# Substitutions in a nanobody designed against a cysteine-rich small domain-containing protein

The target is a cysteine-rich small domain-containing protein, or possibly one domain of it. The site spans helices, strands and loops, and mixes aromatic side chains with polar and charged ones.

Target sequence: MAYFDWFLAHNIKHQEIVKKLTCKGDDKEEIIAYFAYEHMCNAEPQFCPLYESHEKCHTMDNLNCYLCACPYFRFNDLGLKEINGMCVKSECSIHSRKATWFIYENVMHLDCSQCTIPHKTGFIRKHFDLMWKNIMSHSPVKGEAIASILKDR

Starting nanobody (VHH): QVQLVESGGALVQPGGSLRLSCAASGFTVSTANTRWYRQAPGKEREWVAAINADDGRKTYEDSVKGRFTISRDDARNTVYLQMNSLKPEDTAVYYCAATPVRHGGILRILGLLDHWGQGTQVTVSS

Here is the predicted structure of the unmutated complex.
């Protein structure tokens, strides 16, 4: 699965859940609480492929899945840039000290396994929007056409 | 080259036991999340059990809890599924899958690095 395919599909799944919660009358704090990993793993098994096997994408207490990925996550399936002859397809725009590289078949990918900040409820409150794609609006680097595509999804 | 080879599938009577093996090469099982799946004829593949690389935490699908045990033998580079109190509904092809490189975030969600075995048949019939 390519990054952009994941981005589009994840936005749809996220929006379906948020619409259900807002129709039920949930407020911001109730929506954020709903996305706690332990609850989501049982309530929304199709939201994340890791849920069926009870795996976590990050080793942390109180993992919240509302903001899967990060507003600083950048990707381009055709490549963002080149470093040492390798194509870079994803990166952290703020160059977090906890971000590292994963190199696979001469492609560099962002590895954020040690960065837990976007999964903390305080960070999520600060960046909160009912539409996940709005929080992630800068993540697809060639995003001028992407906003139109996300609107139709 | 990463390979996973399942073995140990057999025909057993209800109430019997089997141990499945998932032998890994090209990576170290202690550094990978490993999962067992099964697929019965005409049904979708379903997750059965998992063992996490980082803390060795074991998780199970509800219908197998208390009957199946996943384990890891680092010296033999092998993951096992011990299946006890087998029932006819456990009849399936059993697959192991591994993510040999640990990554947080999107790479794991994309399944980019997942490797699968070829499967081993378990049949529970009288």
């Amino acid at each position: 699965m390519a990054y952009f395919d994941w981005f589009l599909a994840h936005n749809i799944k996220h929006q379906e859940i948020v619409k259900k919660l807002t129709c039920k009358g949930d407020d911001k704090e109730e929506i954020i609480a709903y996305f706690a990993y332990e609850h989501m793993c049982n309530a929304e098994p199709q939201f994340c492929p890791l849920y069926e096997s009870h795996e976590k994408c990050h080793t942390m207490d109180n993992l919240n899945c509302y903001l899967c990925a990060c507003p600083y996550f950048r990707f381009n399936d055709l490549g963002l840039k080149e470093i040492n002859g390798m194509c870079v397809k994803s990166e952290c725009s703020i160059h977090s000290r906890k971000a590292t590289w994963f190199i696979y078949e001469n492609v560099m990918h962002l590895d954020c396994s040690q960065c837990t900040i976007p999964h903390k409820t305080g960070f999520i409150r600060k960046h909160f929007d009912l539409m996940w794609k709005n929080i992630m609006s800068h993540s697809p680097v060639k995003g001028e056409a992407i906003a139109s595509i996300l609107k139709d999804r | 080259q990463v390979q996973l080879v399942e073995s140990g599938g057999a025909l057993v009577q209800p109430g019997g036991s089997l141990r499945l093996s998932c032998a890994a090469s090209g990576f170290t099982v202690s550094t990978a999340n490993t999962r067992w799946y099964r697929q019965a004829p005409g049904k979708e593949r379903e997750w059965v059990a998992a063992i996490n690389a980082d803390d060795g935490r074991k998780t199970y699908e509800d219908s197998v809890k208390g009957r199946f045990t996943i384990s890891r033998d680092d010296a033999r580079n092998t993951v096992y599924l011990q299946m006890n109190s087998l029932k006819p509904e456990d009849t399936a092809v059993y697959y192991c899958a591994a993510t040999p490189v640990r990554h947080g975030g999107i790479l794991r969600i994309l399944g980019l690095l997942d490797h699968w075995g070829q499967g081993t048949q378990v049949t529970v019939s009288s």

Numbering is sequential along each chain and follows no antibody scheme. All structures and changes in binding described here are predictions rather than measurements. Each variant is made from and compared with the parent, the best design up to that point.

## 1. N33K

With N33K in CDR1, computed binding goes down. The asparagine packs against target E55 and hydrogen-bonds to it. Lysine might seem a natural partner for that carboxylate, but the variant cannot be placed reliably on the target, so its contacts offer no explanation.

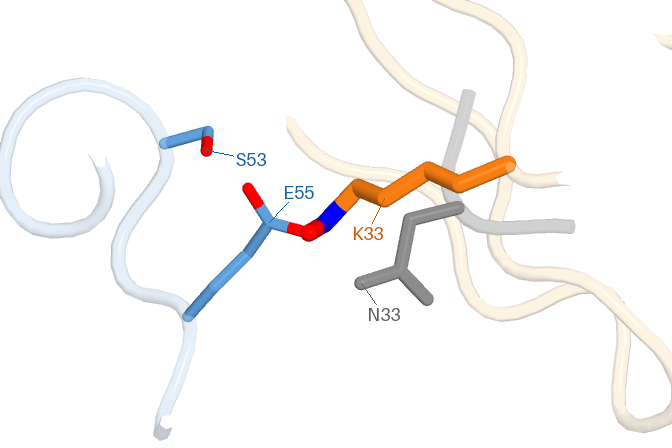
N33K is shown with target S53 and E55, with the old side chain gray, the new one orange and target residues blue. Only one of the repeated predictions is pictured each time, with dashes for its possible hydrogen bonds; the text goes by what most predictions agree on, which may be fewer bonds.

## 2. I106F

The CDR3 substitution I106F leaves computed binding about the same. Isoleucine lies against target Y3, W6, A69 and F73, and phenylalanine keeps the last three while trading Y3 for C68. This hydrophobic patch appears to accept either large nonpolar side chain. The parent keeps isoleucine.

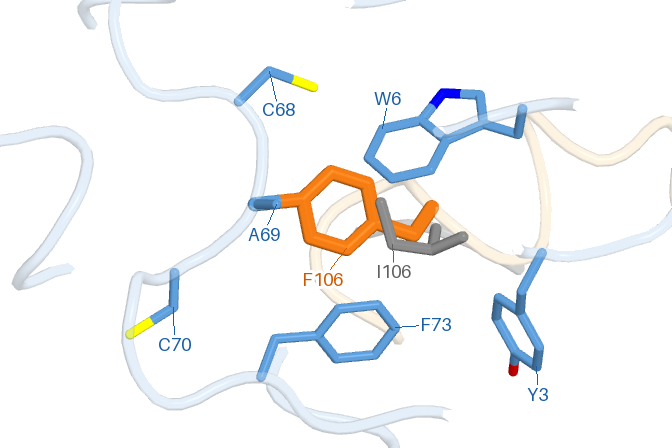
I106F is shown with target Y3, W6, C68, A69 and F73.

## 3. L107W

L107W, also in CDR3, makes little difference to computed binding and is not kept. Like leucine, tryptophan meets target F102 and H109, while binder I109 loses contact with target L50. The larger ring finds no new partner.

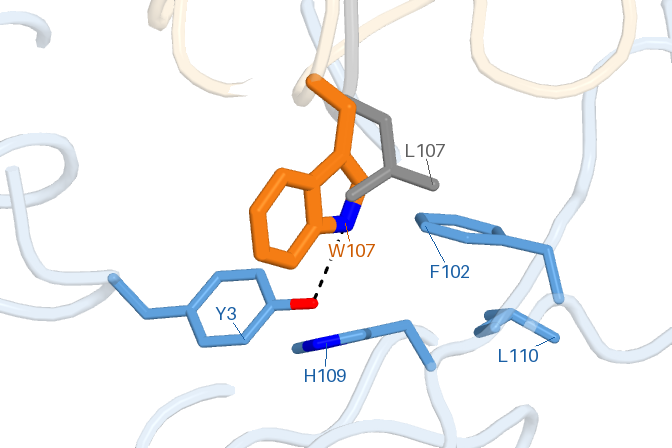
L107W is shown with target Y3, F102, H109 and L110.

## 4. L107V

With L107V, computed binding again holds level, and leucine stays. Valine still reaches target F102 and H109. The backbone of binder G104 gains a hydrogen bond to target D111, while binder L113 parts from target Y104. Position 107 seems to tolerate hydrophobic side chains of quite different sizes.

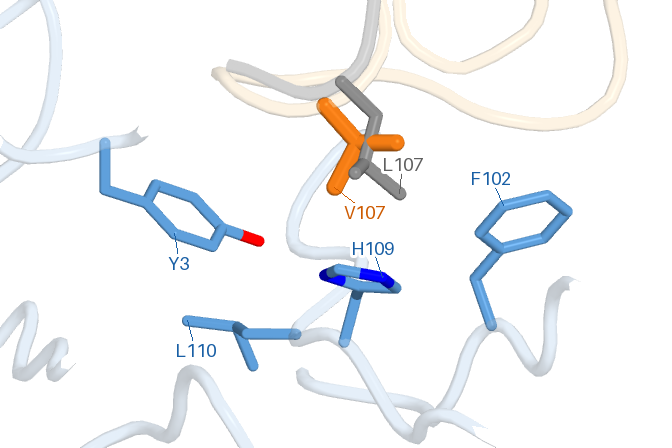
L107V is shown with target Y3, F102, H109 and L110.

## 5. L113Y

L113Y, late in CDR3, raises computed binding, and this variant becomes the parent. Tyrosine preserves leucine's packing against target F102 and Y104 and adds both packing and a hydrogen bond with target H109. Elsewhere, binder P100 meets target Y104, and binder N33 loses its hydrogen bond to target E55. A ring with a polar tip probably suits this strand surface, where aromatic residues sit beside a histidine.

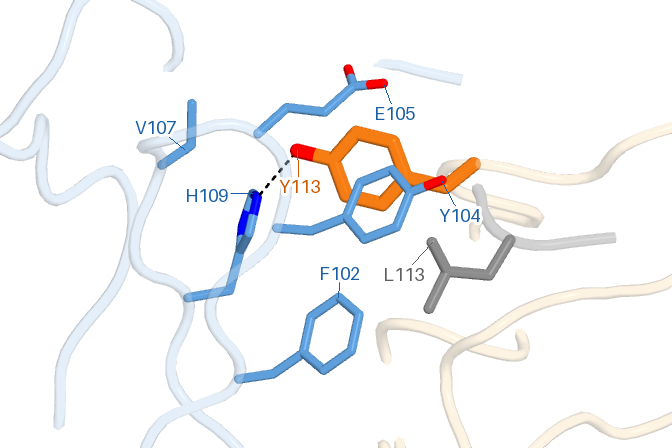
L113Y is shown with target F102, Y104, V107 and H109.

## 6. I109Y

The CDR3 substitution I109Y lowers computed binding. Isoleucine rests on target C48, P49 and L50, whereas tyrosine lies against target M1, D5, W6 and A9 in a shifted pose. Contacts with target E55 are gained, but binder P100, L107 and L110 lose target Y104, H109 and W6, respectively. The ring may be too bulky for isoleucine's place, unsettling the rest of the loop.

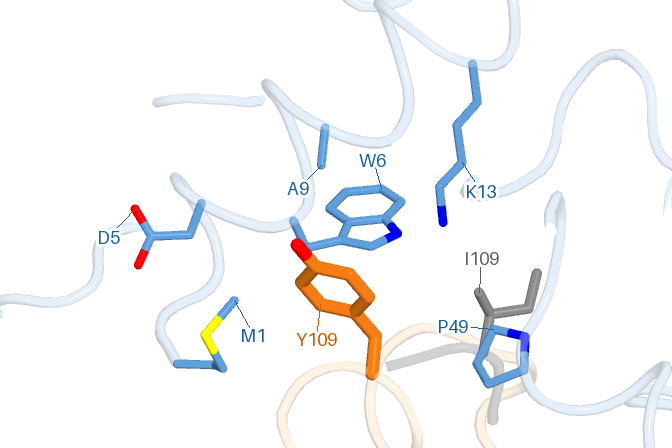
I109Y is shown with target M1, D5, W6, A9 and P49, with the old binder laid onto the new pose.

## 7. T59Y, P100Y and L107M

When T59Y in CDR2 joins P100Y and L107M in CDR3, computed binding goes down. Binder Y59 packs against target H54 but lacks threonine's hydrogen bond to the target S53 backbone. Binder Y100 has no stable contact to replace proline's with target Y104, and M107 keeps target H109 but loses Y3 and F102. These losses plausibly outweigh the gains, though no single substitution can be blamed.

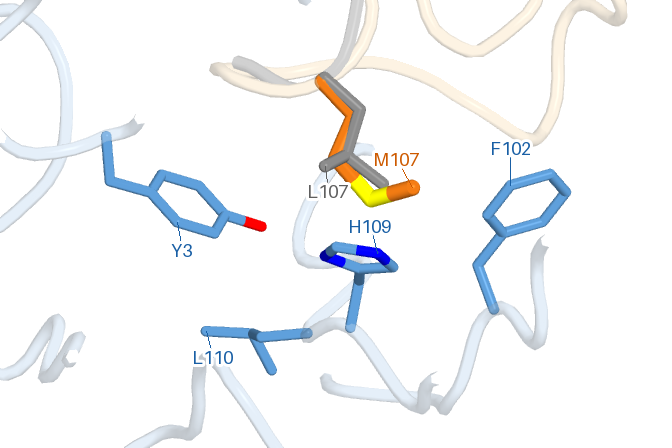
L107M is shown with target Y3, F102, H109 and L110.

## 8. G105E, L110R and Y113L

Together, G105E, L110R and Y113L in CDR3 send computed binding sharply down. The nanobody shifts, and E105, replacing a glycine that only grazes the surface, meets target C68 and hydrogen-bonds to target H119. However, binder R110 loses leucine's packing with target Y3 and W6 and its backbone hydrogen bond to target M1. Binder L113 holds none of tyrosine's contacts. Placing a charge in a nonpolar patch and removing the tyrosine may both contribute.

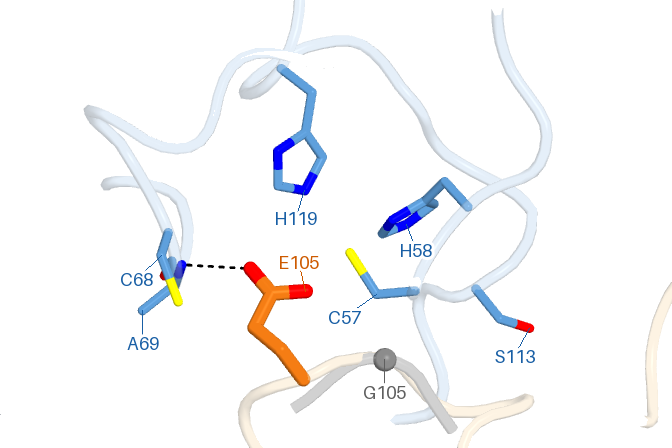
G105E is shown with target C57, H58, C68, S113 and H119.

## 9. I106A

I106A alone produces a large drop in computed binding. In this parent, isoleucine sits against target W6 and F73. Alanine reaches neither and touches target F102 instead, while binder P100 and I109 lose target Y104 and L50, respectively. Since phenylalanine is tolerated here, the position appears to need nonpolar bulk more than one exact shape.

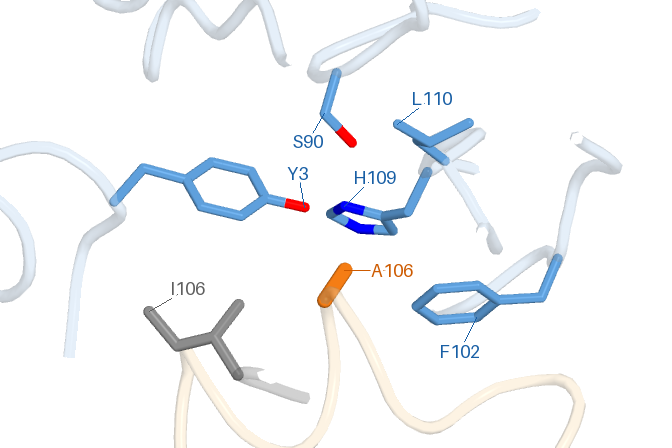
I106A is shown with target Y3, F102 and H109, with the old binder laid onto the new pose.

## 10. V101I

After V101I in CDR3, computed binding is essentially unchanged, and the parent keeps valine. Both side chains contact only target F102, so the extra carbon seems to add nothing useful.

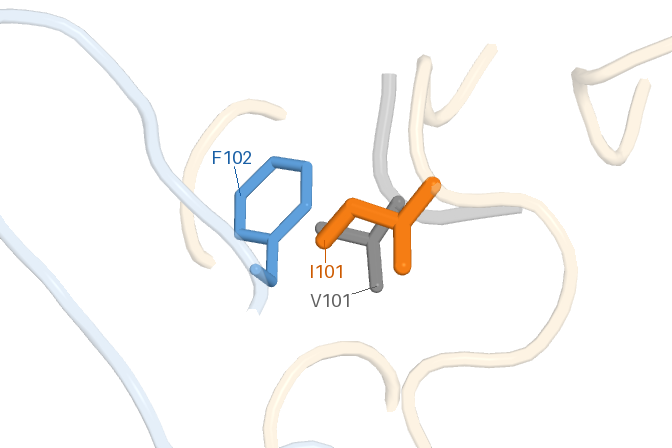
V101I is shown with target F102.

## 11. H103R

H103R in CDR3 brings computed binding down. The parent's histidine only brushes target D111 and S113. Arginine forms no salt bridge with that aspartate and instead lies on target F102, which binder V101 ceases to contact. The longer side chain may displace its neighbour.

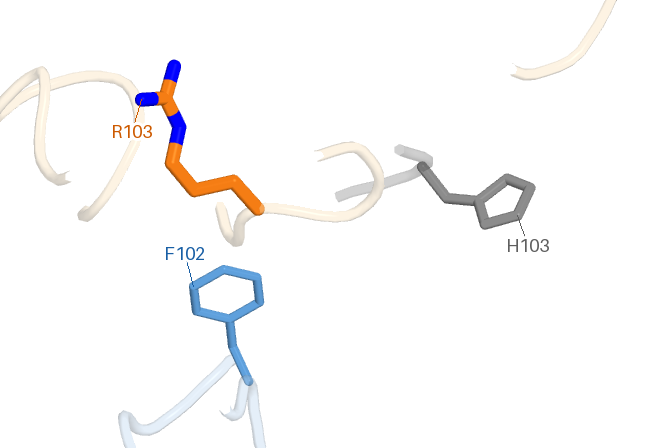
H103R is shown with target F102, with the old binder laid onto the new pose.

## 12. I106M, I109F and L110F

Combining I106M, I109F and L110F in CDR3 lowers computed binding. Binder M106 retains target F73 but not W6. Binder F109 exchanges target P49 and L50 for W6 and H10, and binder F110 loses target M1, including the backbone hydrogen bond. The nanobody moves, and its Y113 separates from target F102. The shift resembles that of I109Y and suggests a poor fit for rings at 109, although this variant does not isolate the cause.

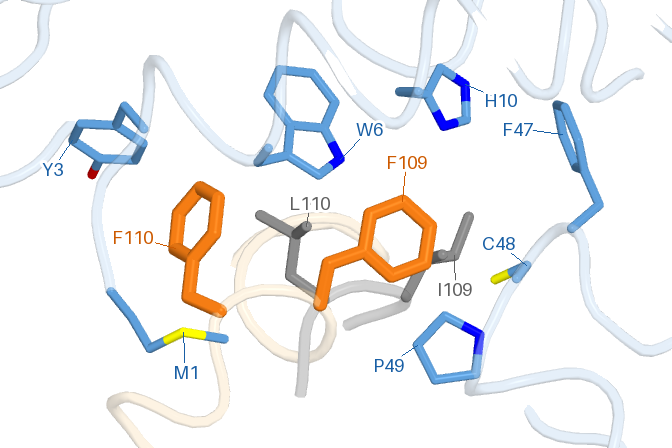
I109F and L110F are shown with target M1, Y3, W6, H10, C48 and P49, with the old binder laid onto the new pose.

## 13. P100V, L107I and R108Y

With P100V, L107I and R108Y in CDR3, computed binding falls. Binder R108 packs against target L50, forms a salt bridge with target E55 and hydrogen-bonds to the target K56 backbone, whereas tyrosine merely skims target P49. In the altered pose, binder V100 keeps target Y104, I107 retains only target Y3, and Y113 loses target F102. Losing arginine's polar contacts is a likely contributor, but its effect cannot be separated from the others.

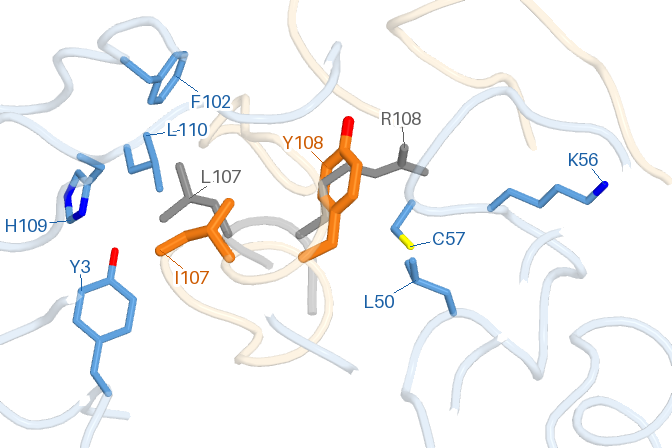
L107I and R108Y are shown with target Y3, L50, K56, F102 and H109.

## 14. P100K, L112E and Y113L

The CDR3 substitutions P100K, L112E and Y113L cut computed binding steeply. Lysine loses proline's contact with target Y104. Binder E112 gives up packing with target H109, though it makes a backbone hydrogen bond to target Y104, and L113 keeps only Y104 of tyrosine's partners. The new charges may suit this aromatic surface poorly, and the return to leucine undoes a substitution that is favorable on its own.

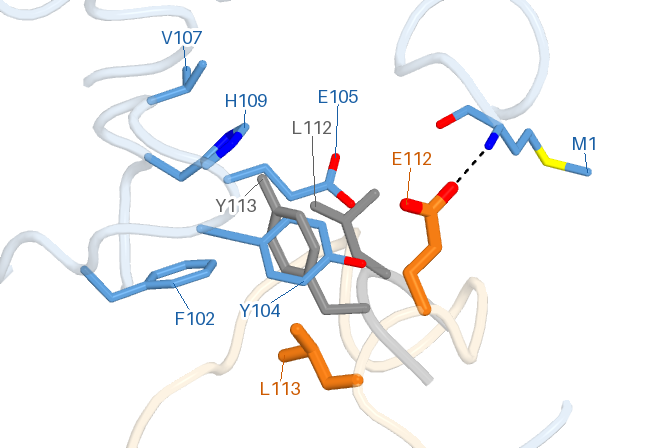
Y113L and L112E are shown with target F102, Y104, V107 and H109.

## 15. A53G, V101T and G105N

With A53G in CDR2 and V101T and G105N in CDR3, computed binding goes up, and all three pass into the new parent. Binder position 53 has no stable target contact before or after. Threonine meets target F102 as valine does, and asparagine lightly touches target D111 where glycine grazes target C57, H58 and S113. These small differences do not explain the gain or single out a substitution.

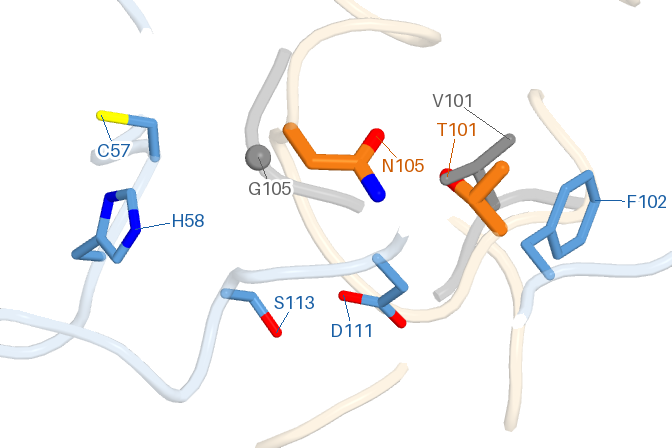
G105N and V101T are shown with target C57, H58, F102, D111 and S113.

## 16. N33P

N33P in CDR1 increases computed binding and is carried forward. Both the parent's asparagine and the proline make only marginal contact with target E55, while binder R57 gains packing against target K56. Proline may help indirectly by restricting the CDR1 backbone, something the lysine tried earlier would not do.

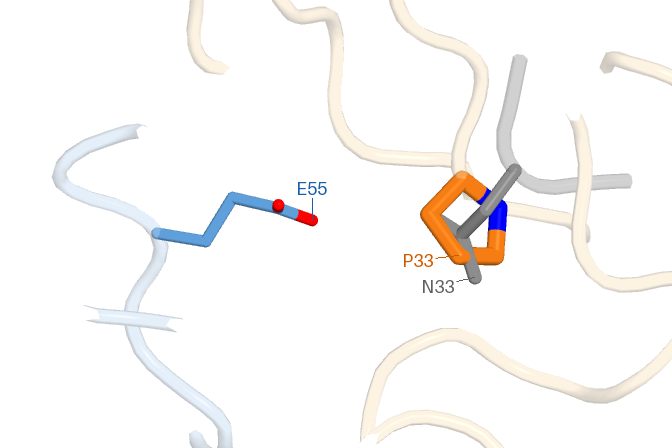
N33P is shown with target E55.

## 17. G104S

With G104S in CDR3, computed binding goes far down. Glycine lightly touches target C57, H58 and S113, and serine similarly brushes C57 and S113. Elsewhere, binder R57 loses target K56 and binder N105 loses target D111. The direct contacts hardly account for so large a drop, and the loop may need a backbone conformation that glycine adopts more easily.

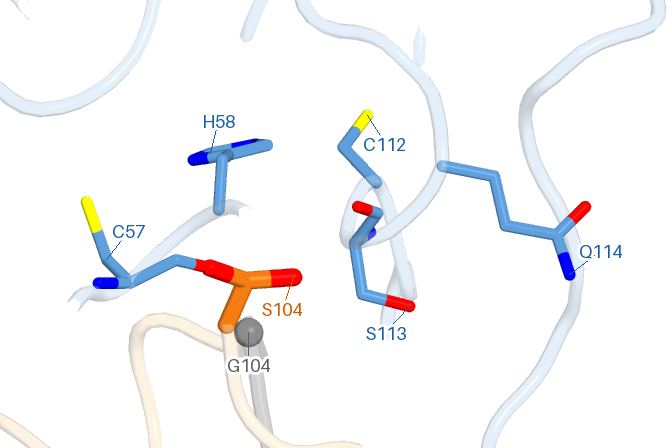
G104S is shown with target C57, H58, C112, S113 and Q114.

## The final design and what the target favors

The best design is variant 16, which carries N33P, A53G, V101T, G105N and L113Y. Its computed binding is far above that of the starting nanobody, and its interface is predicted with confidence.

Final sequence: QVQLVESGGALVQPGGSLRLSCAASGFTVSTAPTRWYRQAPGKEREWVAAINGDDGRKTYEDSVKGRFTISRDDARNTVYLQMNSLKPEDTAVYYCAATPTRHGNILRILGLYDHWGQGTQVTVSS

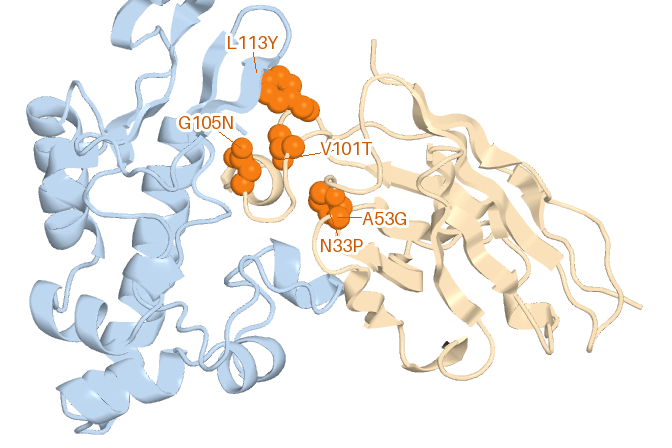
The final complex is shown with the target pale blue, the binder pale orange and the side chains that differ from the start as orange spheres.

The predictions favor an interface carried mainly by CDR3. Binder position 106 needs a large hydrophobic side chain against target W6 and F73. Isoleucine at 109 suits target C48, P49 and L50, and leucine at 110 covers target Y3 and W6. At 113, tyrosine is preferred to leucine, spanning target F102, Y104 and H109 and hydrogen-bonding to the histidine. Binder positions 101 and 107 are more forgiving of changes in size.

Polar contacts border this core. Binder R108 pairs with target E55, and CDR2 residues D55, R57 and T59 hydrogen-bond to target T59 and the backbones of target H54 and S53, respectively. The predictions also favor proline at binder 33 and glycine at 104, perhaps for loop shape, since neither makes much contact.

Single substitutions in the binder argue against lysine at 33, arginine at 103, serine at 104, alanine at 106 and tyrosine at 109. Less directly, the combined variants argue against removing binder R108 or placing charges at 100, 110 and 112, which face the target's aromatic side chains.